User: What surface does this minibinder cover on its target, the glycine cleavage system transcriptional repressor from Permianibacter?

Target: MSSLLVCSALGPHSPEVVPEFARLATECQCTIIDMRVSVLGRDIVLGILLTGHWNALAKFEMQSATLANRLELVFNTRRTQATQLPDASLPYSVQIFSSDNVNLISDVTSFFVQQGVAIQELFANTYQAHQTGGTVSVLNLAIAIPASTHLNALRDQFQMLCDECNLDGIMEPIKS

Starting binder: RRRLRELFSEIFSNFLSSYRRRGGSDDQFRKSLRALLRFLVRNFGIDSVKEFVEFLFHSSGFRNSRIFRYLEEALEEL

Predicted complex (target, then binder):
Amino acid sequence: MSSLLVCSALGPHSPEVVPEFARLATECQCTIIDMRVSVLGRDIVLGILLTGHWNALAKFEMQSATLANRLELVFNTRRTQATQLPDASLPYSVQIFSSDNVNLISDVTSFFVQQGVAIQELFANTYQAHQTGGTVSVLNLAIAIPASTHLNALRDQFQMLCDECNLDGIMEPIKS
Amino acid sequence: RRRLRELFSEIFSNFLSSYRRRGGSDDQFRKSLRALLRFLVRNFGIDSVKEFVEFLFHSSGFRNSRIFRYLEEALEEL
Repeated sequence: MSSLLVCSALGPHSPEVVPEFARLATECQCTIIDMRVSVLGRDIVLGILLTGHWNALAKFEMQSATLANRLELVFNTRRTQATQLPDASLPYSVQIFSSDNVNLISDVTSFFVQQGVAIQELFANTYQAHQTGGTVSVLNLAIAIPASTHLNALRDQFQMLCDECNLDGIMEPIKS
Repeated sequence: RRRLRELFSEIFSNFLSSYRRRGGSDDQFRKSLRALLRFLVRNFGIDSVKEFVEFLFHSSGFRNSRIFRYLEEALEEL
């Protein structure tokens, strides 16, 4: 039975970071199951989920620490387990456009959490709108709605949130 | 204006990237695009948005794309 290792790295961005970690995984006979990379400002943030035999993962842990040090990255690893998905959940996407809302992310994410809806992914961008003197924000979520959820009620409550917070929101199934 | 054009370009580029990650039907994309355009018109005026669409038509790889056709459709509905 293969083990799972999750790793994270944070530090100055360079184009070599991603290929170096990918090559090392292969050299250690590990398989990358999932990899997430974001450039935020001048820094790179990455997460890697690996599987392999226990000794391959141990080799990767040891050698990746050396690689991270050379690349000036803060690096952490943790043994983990496969994701336990809720039974019969439905994937939905949410898009929200808003202006001058400092609580956008917290209000929207708290709403879904309170409704028992899992947030799978979140992307948010805030732009300075010098033409209006304020900000413009775009929020994108991937959510998993339990099949037991009364969808019409959730949609009504989402619309109420959007009305109360002056949001332009869209919630649609991903695979329809 | 150049700053407004840059703002719209950044918003639109991130919108397209988000769609590529999520996937979805053409109908869902068109609905999301209409919502984005309505939002931009509300905040910046329809003339500014029309000017940006003209800029896209003449300057990028979207000139003959399905996406540009959807942009025109959305503007006509406003």

Model: It covers a face of strands and adjoining loops. Binder helix 1 lies over the target's Phe123 and Tyr127, and helix 2 over its Phe97, Val136, Asp168 and Glu172. Every residue I mention above position 78 is the target's, and the rest are the binder's.

All structures and outcomes here are computed, not measured. Each mutant is compared with the reference, the best design so far.

User: Hypothetically, would L7F with E10L make binding worse or better?

Model: Worse, by prediction. In helix 1, Leu7 rests against Tyr127 and Ala129, and Glu10 against Tyr127. The mutant has no reliable placement. A rigid ring may fit poorly at position 7, but neither substitution is tested alone.

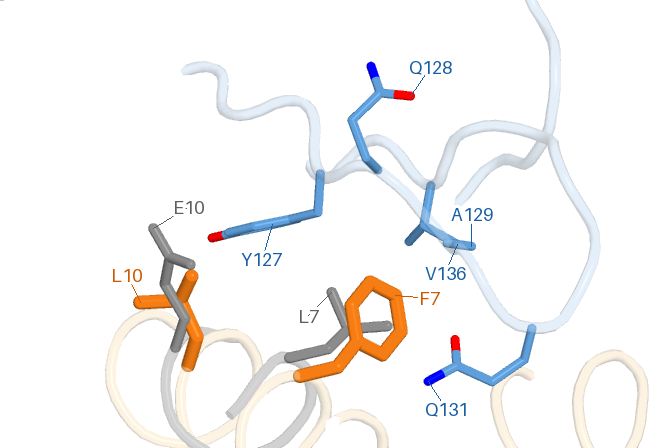
L7F and E10L near target Tyr127 and Ala129, with old side chains gray, new ones orange and target residues blue. Here and below, any dashes link polar atoms that lie close in one sampled model; the discussion ignores those that don't recur across predictions.

User: Is L7A with R42L harmful or helpful?

Model: Very harmful, the predictions suggest. Alanine shortens the side chain facing Tyr127 and Ala129, while leucine cannot keep the salt bridge from Arg42, in helix 2, to Asp168. Either loss could explain why the mutant finds no dependable position.

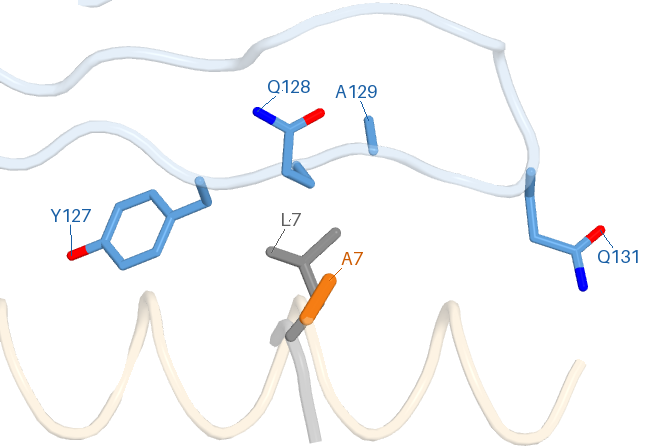
L7A beside target Tyr127 and Ala129.

User: How does L7M with N14D alter recognition of the target?

Model: Predicted recognition improves, and this becomes the reference. Met7 keeps leucine's partners and adds Gln128 and Val136. Asp14 retains asparagine's hydrogen bond to Tyr127 and also packs against it. Ile11 gains Val136, although Leu4 and Phe44 lose some contacts. Methionine's flexible reach may suit this spot, but either substitution could be responsible.

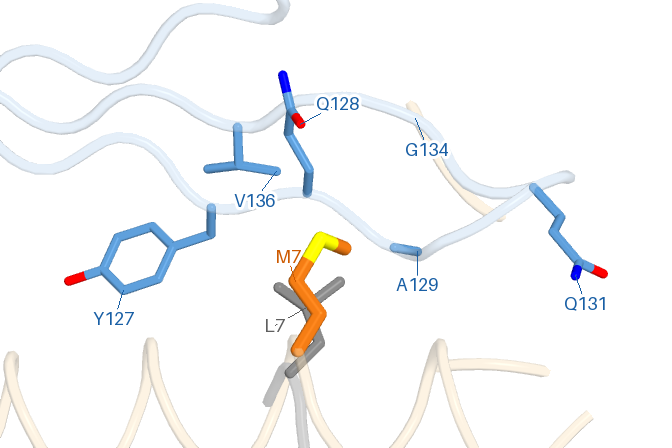
L7M among target Tyr127, Gln128, Ala129 and Val136.

User: Should I prioritize a binder with R21V, F39E and F44L?

Model: No, predicted binding falls sharply. In the reference, Arg21 leans on Phe123, Phe39 covers Phe97, Ser98, Ser99 and Val136, and Phe44 also meets Val136. The mutant's placement is uncertain. Putting a charge on that largely nonpolar patch is plausibly costly, though the other substitutions may contribute.

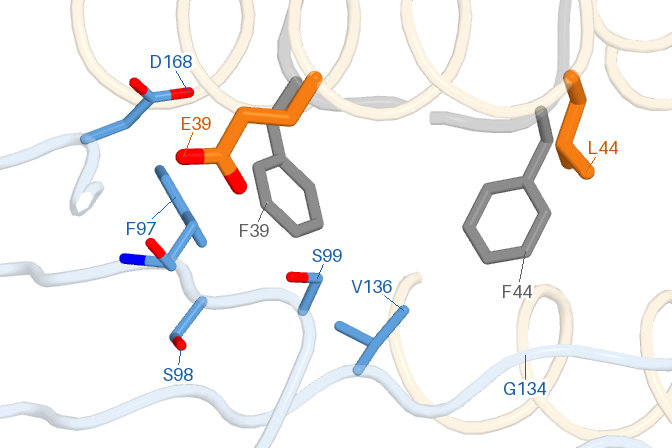
F39E and F44L laid onto the reference's pose, near target Phe97 and Val136.

User: Classify the effect of R3E, E10R and K31R together on binding.

Model: Increased in the model, so all three are carried forward. Near the start of helix 1, Arg3 only contacts His130. Glu3 lies along Ala129, His130 and Gln131, hydrogen bonding to the backbone from His130 to Thr132 and to the Thr132 side chain. Arg10 still meets Tyr127, and Arg31 preserves lysine's salt bridge to Glu172. A carboxylate suits backbone NH groups, so Glu3 may help, but its share is not isolated.

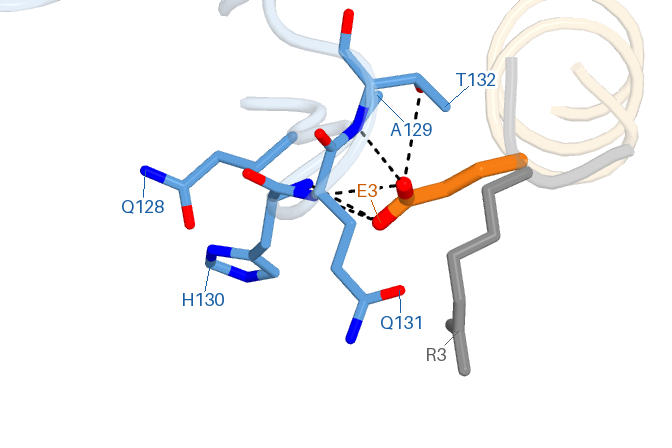
R3E beside target Ala129, His130, Gln131 and Thr132.

User: In principle, would F15I, Q28Y and S32F together weaken binding or strengthen it?

Model: They are predicted to weaken it greatly. Phe15 grazes Gln95, whereas Ile15 has no lasting contact. In helix 2, Tyr28 trades glutamine's hydrogen bond to the Pro173 backbone for bonds to Ser93 and Gln95. Phe32 packs against Gln95 and Phe97, giving up serine's bond to Gln95, and Arg21 leaves Phe123. Perhaps the added rings disturb how the helices sit.

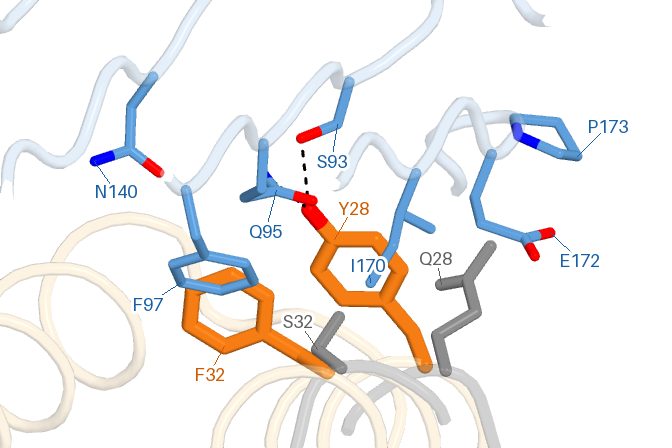
Q28Y and S32F near target Ser93, Gln95, Phe97 and Pro173.

User: Does I11M with F15Q hurt or help?

Model: It apparently hurts predicted binding. Met11 keeps isoleucine's partners, Tyr127 and Val136, while Gln15 hydrogen bonds to Gln95 and touches Phe97. Elsewhere, Ala35 reaches Phe97 and Asn43 bonds to Ser99, but Glu3 loses its bond to the His130 backbone. These mostly added contacts do not explain the decline.

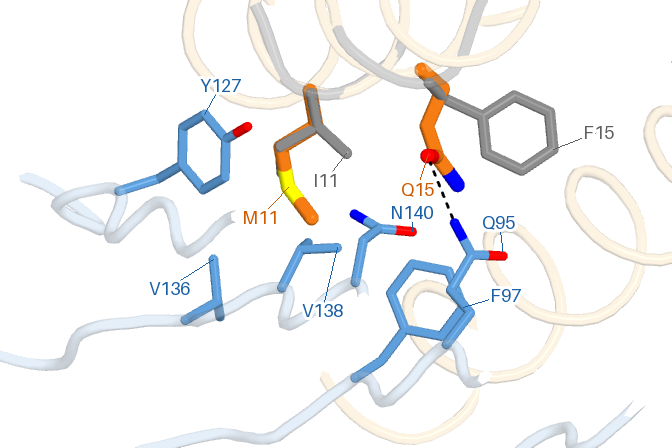
I11M and F15Q near target Gln95, Phe97, Tyr127 and Val136.

User: What do F39W and N43E do to recognition?

Model: Modelled recognition worsens greatly. Trp39 keeps Phe97, Ser98 and Val136 but exchanges Ser99 and Asp168 for Val138. Glu43 hydrogen bonds to Ser99, which asparagine only brushes. Phe44 gains Ala129, while Glu3 loses it, along with backbone bonds to His130 and Gln131. The larger ring may shift the binder, though Glu43 could also be involved.

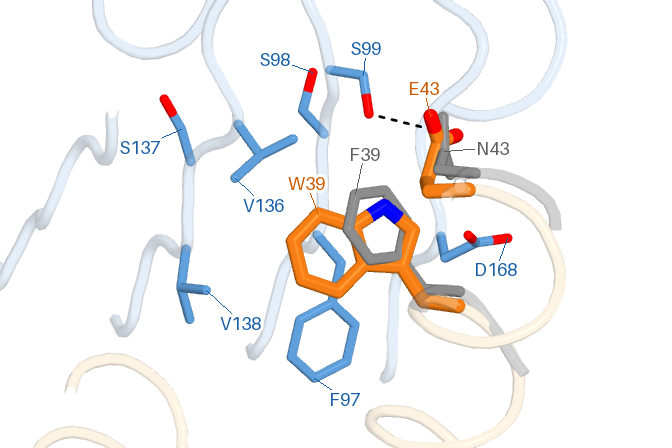
F39W and N43E near target Phe97, Ser99, Val136 and Asp168.

User: Does Q28W with F44L deserve priority?

Model: No, expected binding drops steeply. Gln28 contacts Glu172 and bonds to the Pro173 backbone, while Phe44 sits on Gly134 and Val136. The mutant has no trustworthy placement. Both aromatic replacements at position 28 appear in much weaker predictions, as does Leu44 both times, but always alongside other substitutions.

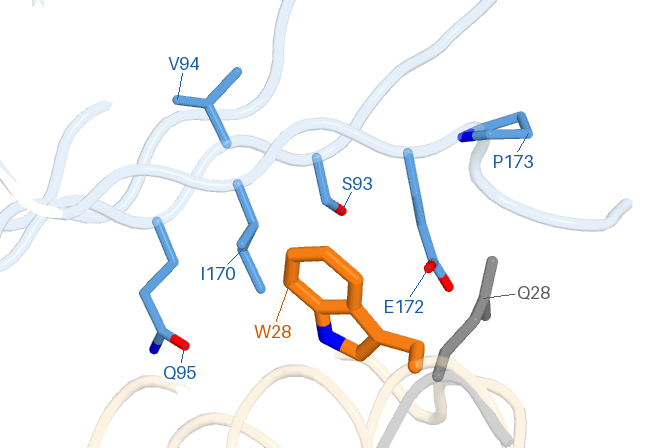
Q28W near target Gln95, Glu172 and Pro173.

User: With R31S and N43D, is binding increased, decreased or unchanged?

Model: Decreased, as computed. Ser31 offers Glu172 a hydrogen bond in place of arginine's salt bridge, and Asp43 gains a bond to Ser99. Losing the charge pair may be the cost. Alternatively, an acid may be unsuitable at position 43, since Glu43 also accompanies a decline.

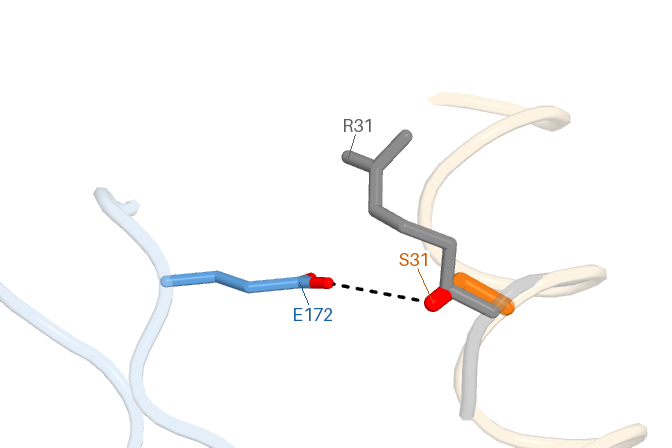
R31S opposite target Glu172.

User: Would S18M, hypothetically, make binding worse or better?

Model: Better, by prediction, and it joins the reference. Ser18, in helix 1, now makes only slight contact with Asn140, whereas Met18 packs against both Asn140 and Phe123. This substitution stands alone, so the gain is its own, probably because the longer nonpolar chain fills space beside the target's ring.

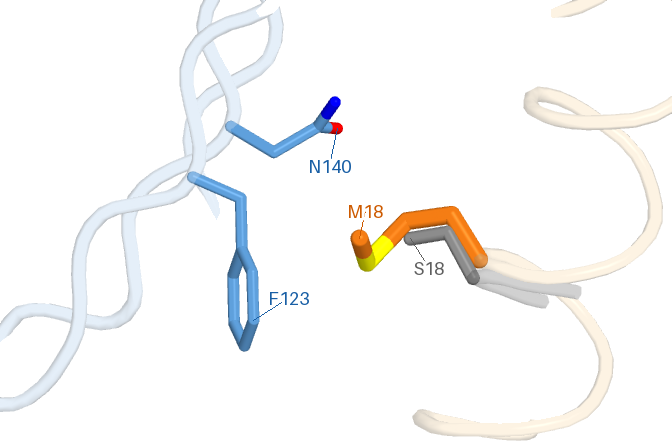
S18M beside target Phe123 and Asn140.

User: Is F44G harmful or helpful?

Model: Severely harmful, according to the model. Glycine removes the ring covering Gly134 and Val136, and the binder has no convincing placement. Phe44 evidently matters, perhaps for nonpolar packing and perhaps for the binder's own shape, since glycine tends to loosen helices.

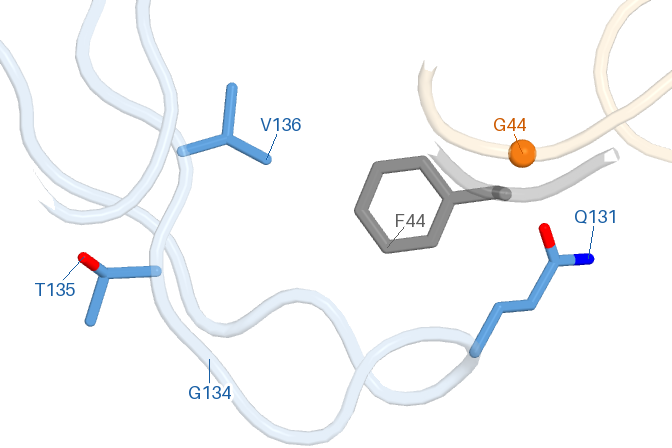
F44G near target Gly134 and Val136.

User: How does I11S change recognition?

Model: Predicted recognition becomes far worse. Ile11 packs against Tyr127 and Val136, and with small, polar serine the binder's position is unresolved. This site seems to need nonpolar bulk. Shape may matter too, since Met11 keeps those partners yet belongs to a weaker prediction.

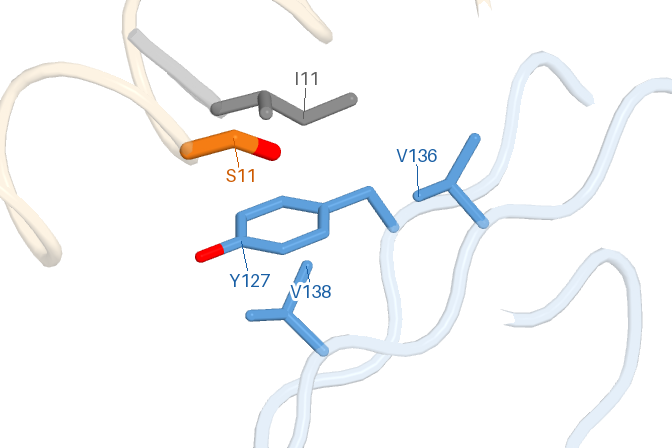
I11S laid onto the reference's pose, near target Tyr127, Val136 and Val138.

User: Should I put R1A, E3Q and R22A together high on my list?

Model: No, predicted binding falls. Neither residue at position 1 holds a contact. Neutral Gln3 keeps only Gln131 from glutamate's loop partners. Ala22 loses arginine's contact with Ser93 and merely skims Ile174, while Phe15 leaves Gln95. The weaker loop grip or the shorter side chain at position 22 could account for it.

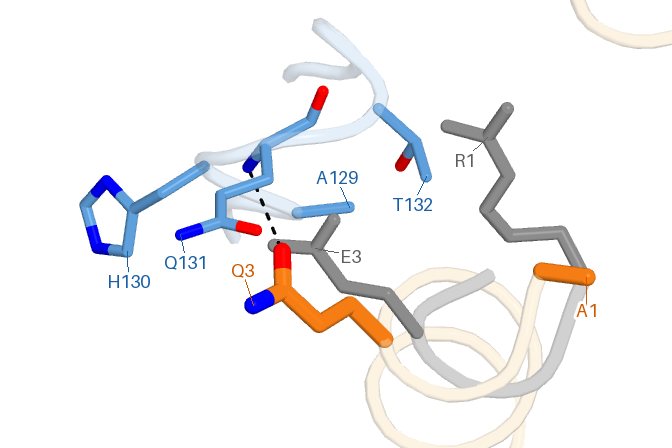
E3Q and R1A near target Ala129, His130, Gln131 and Thr132.

User: How would you classify the effect of R22F with A35V on binding?

Model: Increased, in the prediction, making this the reference. Arg22 packs only against Ser93, while Phe22 also reaches Phe123, Leu141, Ala142 and Ile174. In helix 2, Val35 adds Phe97 and Asp168 to alanine's contact with Ile170, and Phe15 gains Phe97. Both substitutions plausibly fill nonpolar space, and their contributions cannot be separated.

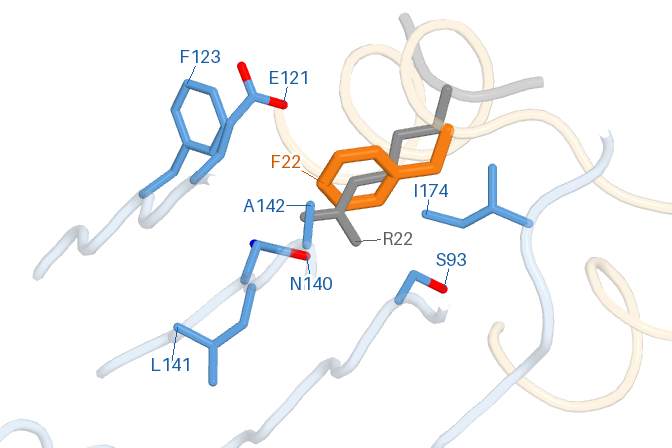
R22F among target Ser93, Phe123, Leu141, Ala142 and Ile174.

User: Which design is best overall?

Model: The one carrying R3E, L7M, E10R, N14D, S18M, R22F, K31R and A35V. Its interface is confidently modelled, and its predicted binding is far better than the starting binder's.

Final binder: RRELREMFSRIFSDFLSMYRRFGGSDDQFRRSLRVLLRFLVRNFGIDSVKEFVEFLFHSSGFRNSRIFRYLEEALEEL

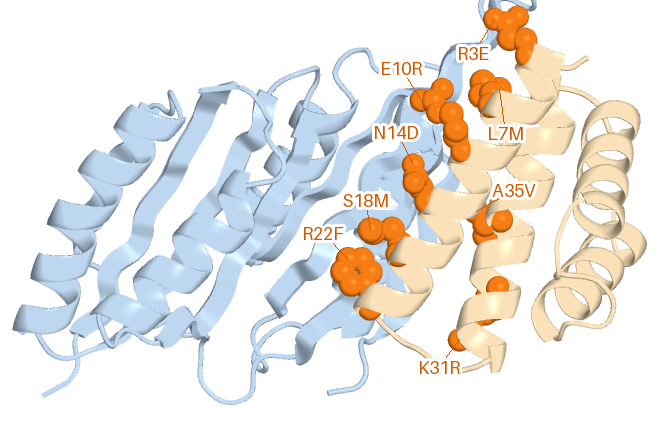
The final complex, with the target pale blue, the binder pale orange and side chains that differ from the start as orange spheres.

User: What does this target want from a binder?

Model: The predictions favor a well-fitted nonpolar centre. On helix 1, that means Met7 and Ile11 against Tyr127 and Val136, with Met18 and Phe22 around Phe123. On helix 2, it means Val35, Leu36 and Phe39 over Phe97, and Phe44 on Val136. The evidence is clearest at positions 11, 18 and 44, each changed alone.

Around that centre, they favor matched polar groups: Glu3 at the His130 loop, Asp14 at Tyr127, Gln28 at the Pro173 backbone, and Arg31 and Arg42 opposite Glu172 and Asp168.

They disfavor stripping bulk from positions 11 and 44. More tentatively, because these come from combined substitutions, they disfavor alanine or phenylalanine at 7, rings at 28 and 32, glutamate or tryptophan at 39, acids at 43, and giving up the salt bridges.